Scientist: The target is a YARHG domain-containing protein. What is its site like?

Colleague: It is mostly helical, with flanking loops, and mixes hydrophobic and charged side chains.

Scientist: The target sequence is: MNKLKQILIFSTTFACSALSVAQIPQISASWTGLYNDEQKISLFFQQKGTDITGYSLLNGKQTHFKGKIQQTDLNYTLSLNEIGQGADVGKFILDYKNNTMPIDAQWLSAAKTVKPKFFSLSSQQCKYAKGQGEFPDASSRLLKDADLQVPLGQLQYMRNEIYARHGYAFQNKKWAITFSQNDWYMPCYTNVDTRLTKIEKENVKRIKLVEPYAKDLDWGR

Our starting minibinder, 85 residues long, is: SELEEMLRKRGFSEEQVDEFKIRLFILRPFFGKLEGSKPNEEVEKIRKALEEAMEQVAEGKLTPEEALKILDELIKRLHAVFKRQ

Predicted complex (target, then binder):
């Protein structure tokens, strides 16, 4: 009689403890992917148990959210409510598996007339994209007069690429879309002015000096 | 180049040589541009002021900072001419 009671108590205690310990994973803090197949959105998480807080960056706009992670069958679902007003406010629903696999993401607007958005997120760290892009020399050495004898569009591209290497979240949609086509680019910060090196600050100044005159000078023939 | 050597001889740093050359290449194309066969009086005044500034640099009469400031003023005057047209 005592043998059966000991077996039942031991089995119940062991099973309950093991299941409780394994339920909530630690999610990577930063994720990015193409929104509307054209420009990158970044999501940044702070996790405290099942509670998730953080923000998204899209179109140079930081939108805060809060919500929870819960186990759903064999995977996990994050339900994150954005804080704000209007059609740009809604809810992220994220299907998380682990930190090495993509998140399948939905965005549902608070406005019923706005269609759901679907996209994929990959874990990525906010790092300076050293040596990346079409004009990496604009970040690594002082630009000379010969380097600046190029069309206005190339001058603007070179200048914005310096900011893109620092993870600038562009407000200008043209530049957001342009740099979102690169795997090395991740929008991370709404301002990167203090992150620019002395060389980069000088090169931005040199490029800006030439830009007002580049179209009139017709250097890019 | 002869220009770079002259500038270094007159105490321009490597950065100031670059800055000077950038400003020159902004100014030079405008002197033959746009007006066609109708010379602009202000453009001609700017051309002469540039020539005078270049001579003063070669003679050691301008500091690098003074020279760059003069070139910046000439560029602004030149830009104003093309904006009014």

How do they meet?

Colleague: Binder helix 2 runs across the site, and helix 4 touches the target's Y213. Residues numbered above 100 are the target's, and the others we discuss are the binder's. All structures and changes in binding here are computed, not measured.

Scientist: What does the first step, D18L+F25Y+H79N, do?

Colleague: It is predicted to bind much more weakly, with no reliable placement on the target. Originally, D18 forms salt bridges with K144 and R206, F25 nestles among L148, V210 and W219, and H79 touches Y213. Leucine cannot keep those bridges, though any of these mutations could contribute.

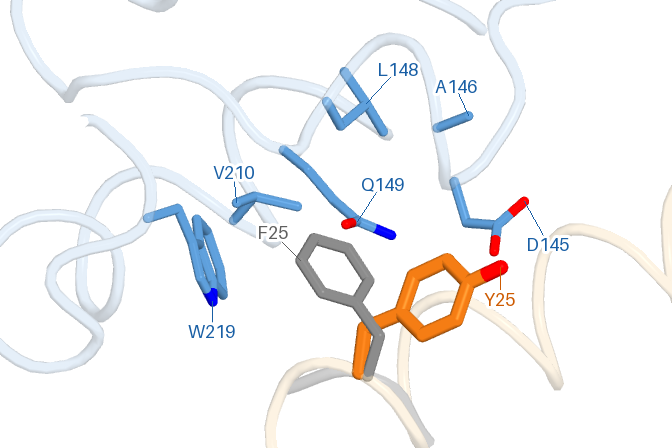
F25Y overlaid on the earlier pose, with the old side chain gray, the new one orange, and target residues including L148, V210 and W219 blue. Each close-up shows one of several predicted models, with close polar atoms joined by dashes; some don't hold up in repeat predictions, and the text doesn't count them.

Scientist: And D18Y+F30Y?

Colleague: Expect a much weaker binder. Its position is uncertain, but it gives up the charge of D18 and adds a hydroxyl where F30 meets D216 and L217.

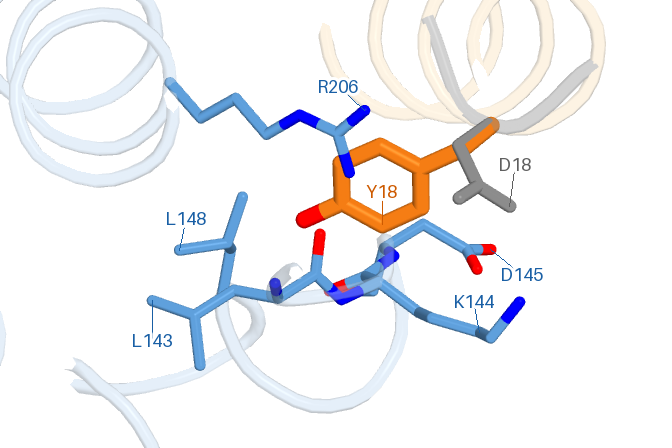
D18Y overlaid on the earlier pose, near target K144 and R206.

Scientist: What about E14I+E19F+R23A?

Colleague: Predicted binding is far weaker, with no dependable arrangement. Removing E19's charge near E202 might help, but perhaps cannot offset losing E14's salt bridge to K144 and shortening R23, which rests against L209.

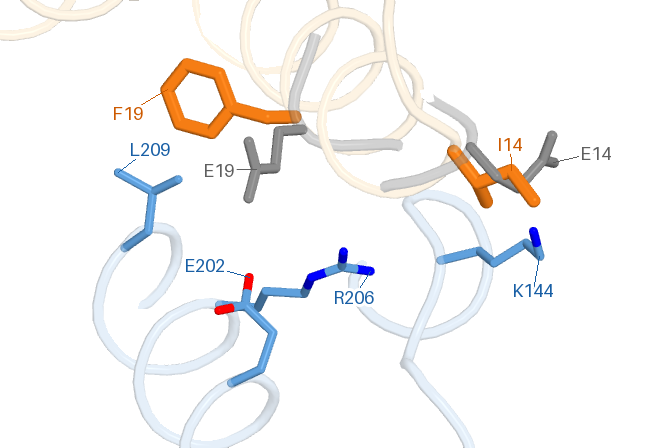
E19F and E14I overlaid on the earlier pose, near target K144 and E202.

Scientist: How does F25K fare alone?

Colleague: It is expected to bind much more weakly. The new contacts are unclear, but the pocket formed by L148, V210 and W219 probably suits a nonpolar ring better than a charge that is costly to bury.

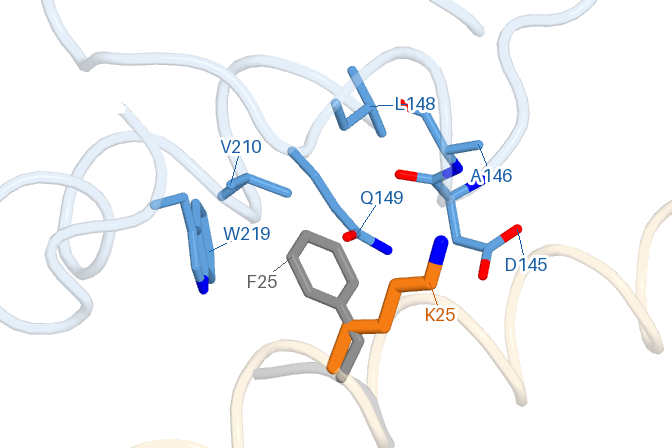
F25K overlaid on the earlier pose, among target L148, V210 and W219.

Scientist: What comes of E15D+F30G+K33Y?

Colleague: A much weaker binder is predicted, without a trustworthy fit. Aspartate keeps the negative charge that sits near E202, glycine removes the ring against L217 and may loosen the helix, and tyrosine replaces a lysine that hydrogen-bonds to D216's backbone. Their effects cannot be separated.

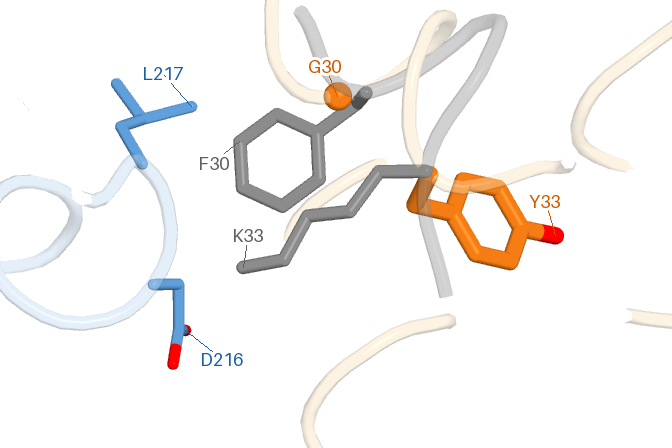
K33Y and F30G overlaid on the earlier pose, beside target D216 and L217.

Scientist: And D18P+E19K+R23K?

Colleague: This too is predicted to bind far more weakly, and cannot be placed reliably. Proline forfeits D18's salt bridges and may distort helix 2. What the lysines do near E202 and L209 is unresolved.

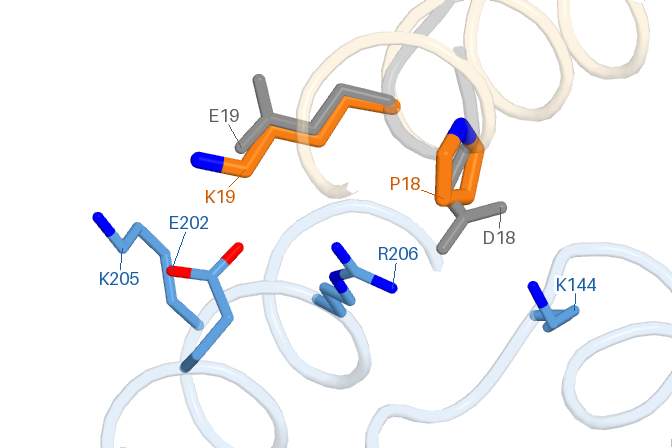
D18P and E19K overlaid on the earlier pose, near target K144, E202 and R206.

Scientist: What does E15I do by itself?

Colleague: It is expected to be a weaker binder, with an uncertain position. E15 lies near the similarly charged E202, so removing it looks helpful; the contacts do not explain this result.

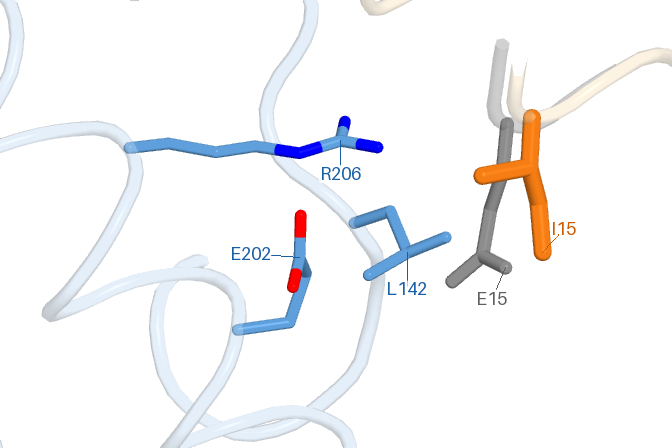
E15I beside target L142, E202 and R206.

Scientist: How about I26Y+I75V+H79F?

Colleague: Much weaker binding is predicted, and the new geometry is unsettled. All the replaced residues touch Y213, and I26 also meets L209 and V210. Tyrosine may crowd that patch, while valine reaches less far.

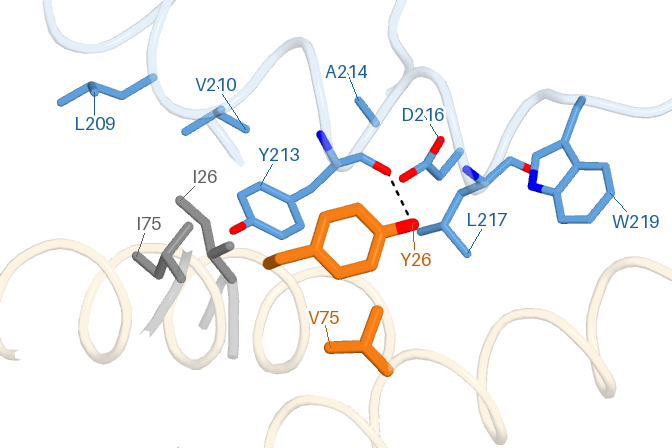
I26Y and I75V near target L209, V210 and Y213.

Scientist: And F25Y+I26A+F30R?

Colleague: It is expected to bind far more weakly, so the start remains the running best. No placement is convincing, but shrinking I26 and making F25 and F30 more polar plausibly erodes the hydrophobic face covering V210, Y213 and L217.

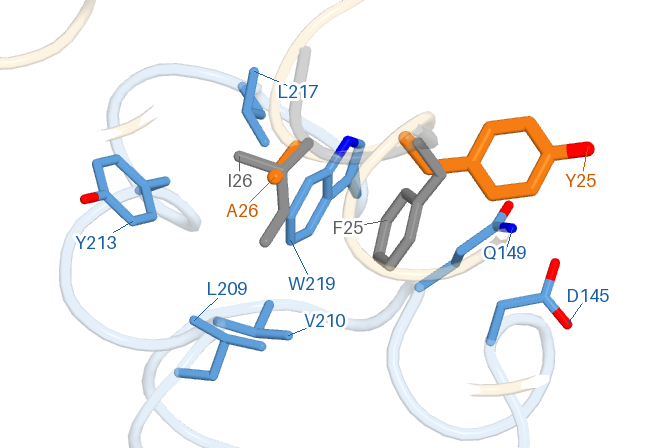
F25Y and I26A overlaid on the earlier pose, near target V210, Y213 and W219.

Scientist: What happens with I75M?

Colleague: It is predicted to bind much more tightly and becomes the running best. Methionine touches Y213 as isoleucine does, and its flexibility may allow a better fit. The salt bridges from E14 to K144 and K21 to D145 disappear, suggesting they are dispensable.

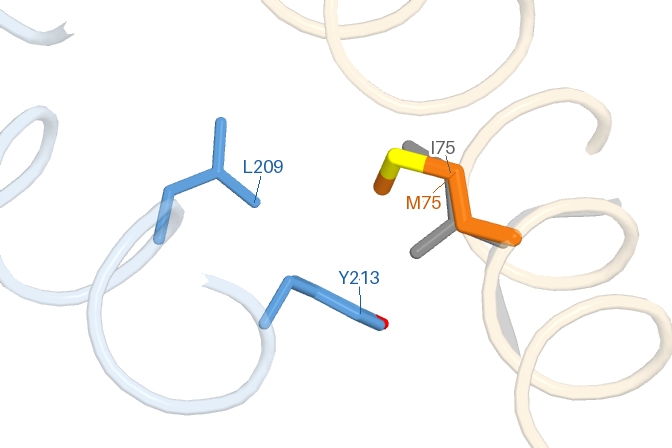
I75M beside target L209 and Y213.

Scientist: From there, what does K21M+F25M+M75A do?

Colleague: It gives a stronger predicted binder, and all three mutations carry forward. Position 21 still only grazes D145, and A75 still meets Y213. M25 keeps the ring's contacts with D145, Q149 and W219 and adds V210, while E15 now leans against E202. The fit at 25 may help, but no mutation is isolated.

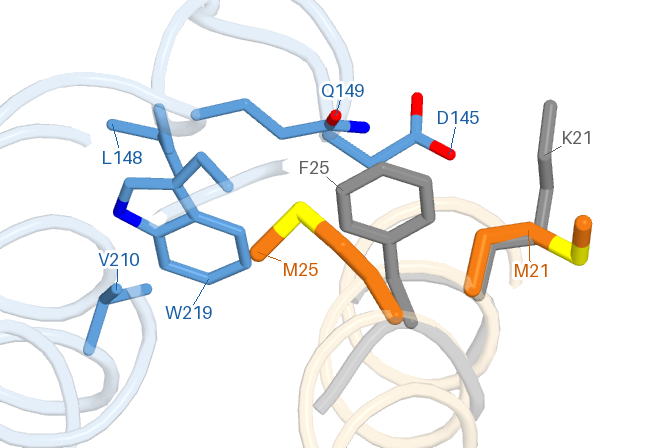
F25M and K21M near target D145, V210 and W219.

Scientist: And E15I+E19D+F82Y?

Colleague: Predicted binding is about the same, so the running best stands. I15 makes a backbone hydrogen bond with R206. Position 19 switches its salt bridge from K205 to R206 but stays near E202, and either ring at 82 touches D216. I22 loses contact with L209, so gains and losses may cancel.

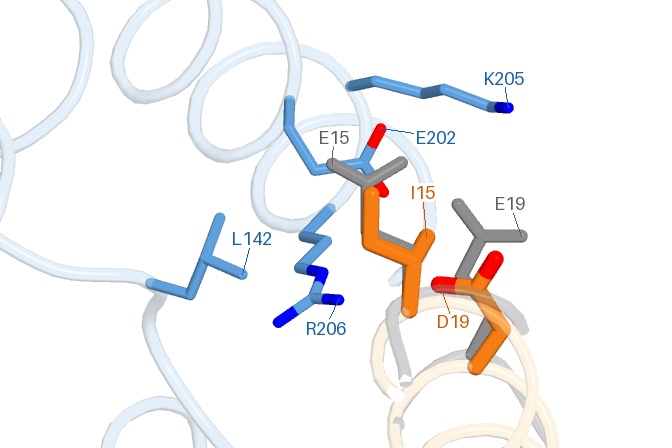
E15I and E19D near target E202, K205 and R206.

Scientist: What about H79Y+F82W?

Colleague: No real change in binding is expected, and neither mutation is kept. Y79 preserves histidine's contact with Y213 and hydrogen bond to D216, and also bonds to P212's backbone. W82 stays against D216. Elsewhere, K33 bonds to D216's backbone, but K83 approaches the like-charged K215, possibly offsetting the gains.

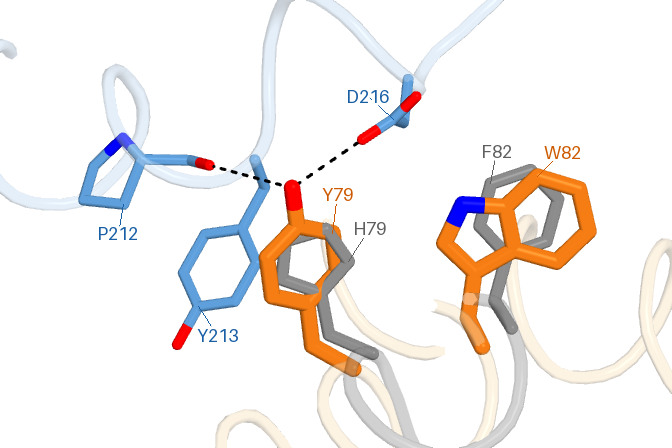
H79Y and F82W near target P212, Y213 and D216.

Scientist: How does D18Q+F30W+A75F fare?

Colleague: It is predicted to be a much weaker binder, lacking a credible placement. Glutamine cannot replace D18's charge pairing with K144 and R206, and the larger side chains at 30 and 75 may compete for room around Y213.

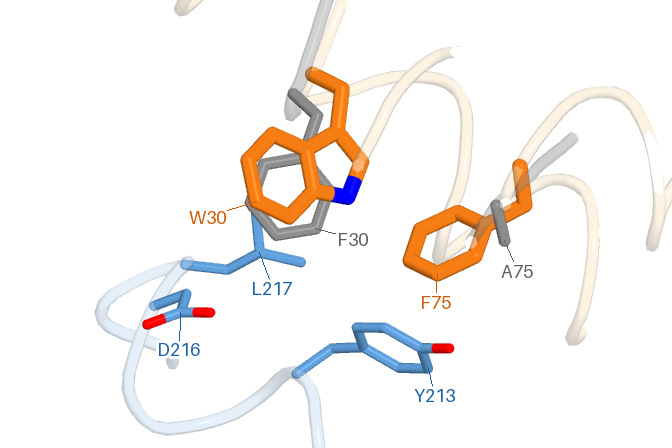
F30W and A75F near target Y213, D216 and L217.

Scientist: And E15I+P29A?

Colleague: Tighter binding is predicted, making this the running best. I15 touches E202 without glutamate's repulsion, while A29 keeps proline's contact with L217 and may steady the helix. H79 settles against D216, and M25 loses V210. Since E15I alone is unfavorable in the starting design, the gain may come from P29A or depend on the changed background.

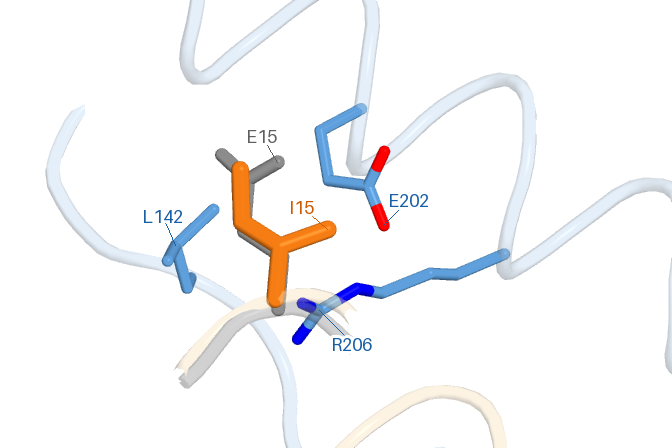
E15I near target L142, E202 and R206.

Scientist: What does the reversal M21K do?

Colleague: Expected binding is essentially unchanged, so M21 stays. Lysine makes fuller contact with D145 than methionine does, but forms no salt bridge. This position seems to contribute little.

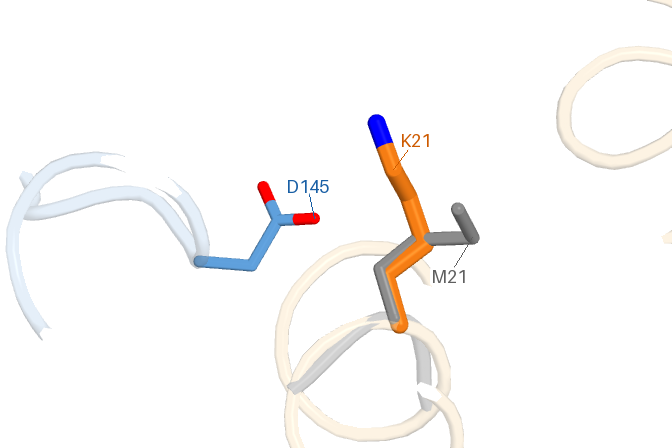
M21K beside target D145.

Scientist: And D18R+D72S+F82L?

Colleague: It is predicted to bind much more weakly. R18 pairs with D145, but loses the bridges to K144 and R206 and puts positive charge beside R206. Position 72 remains marginal and L82 still touches D216, while I22 loses D145 and F30 loses D216. The charge reversal is the likeliest cause, though it is not isolated.

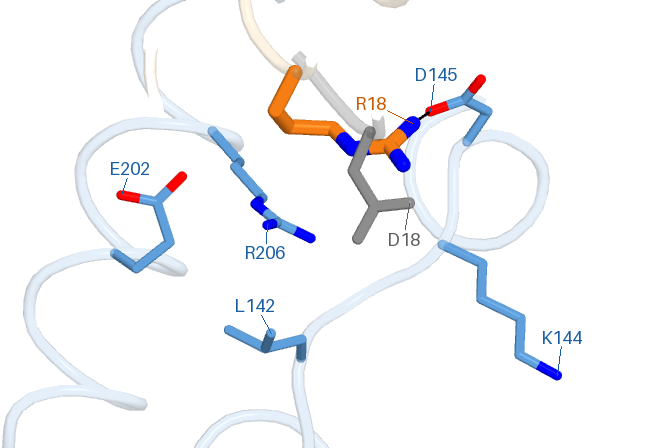
D18R among target K144, D145 and R206.

Scientist: Which design is best overall?

Colleague: The one carrying E15I+K21M+F25M+P29A+I75A, predicted to bind much more tightly than the start, with a confidently modelled interface. Its sequence is: SELEEMLRKRGFSEIQVDEFMIRLMILRAFFGKLEGSKPNEEVEKIRKALEEAMEQVAEGKLTPEEALKILDELAKRLHAVFKRQ

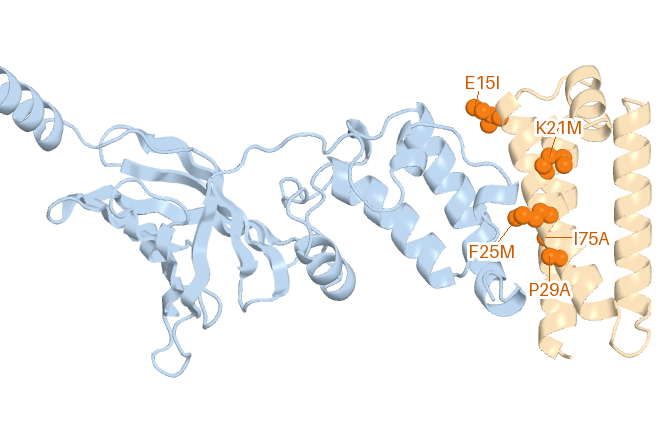
The final complex, with the target pale blue, the binder pale orange, and side chains that differ from the start as orange spheres.

Scientist: So what does this target want from a binder?

Colleague: The predictions favor a nonpolar face on helix 2, where I22, M25, I26, A29 and F30 cover the surface from L148 and L209 to Y213, L217 and W219. Beside it, they favor aspartate at 18, paired with K144 and R206. Every variant replacing it fares much worse, although each carries other mutations too.

On helix 4, methionine or alanine at 75 suits Y213, and only methionine's benefit is isolated. Histidine or tyrosine at 79 can hydrogen-bond to D216, and several aromatic rings appear acceptable at 82. Position 21 takes lysine or methionine, while isoleucine at 15 seems to depend on context.

The clearest thing to avoid is lysine at 25. Less directly, the predictions argue against proline or positive charge at 18, replacing I26 or F30, and crowding Y213 with a large ring at 75.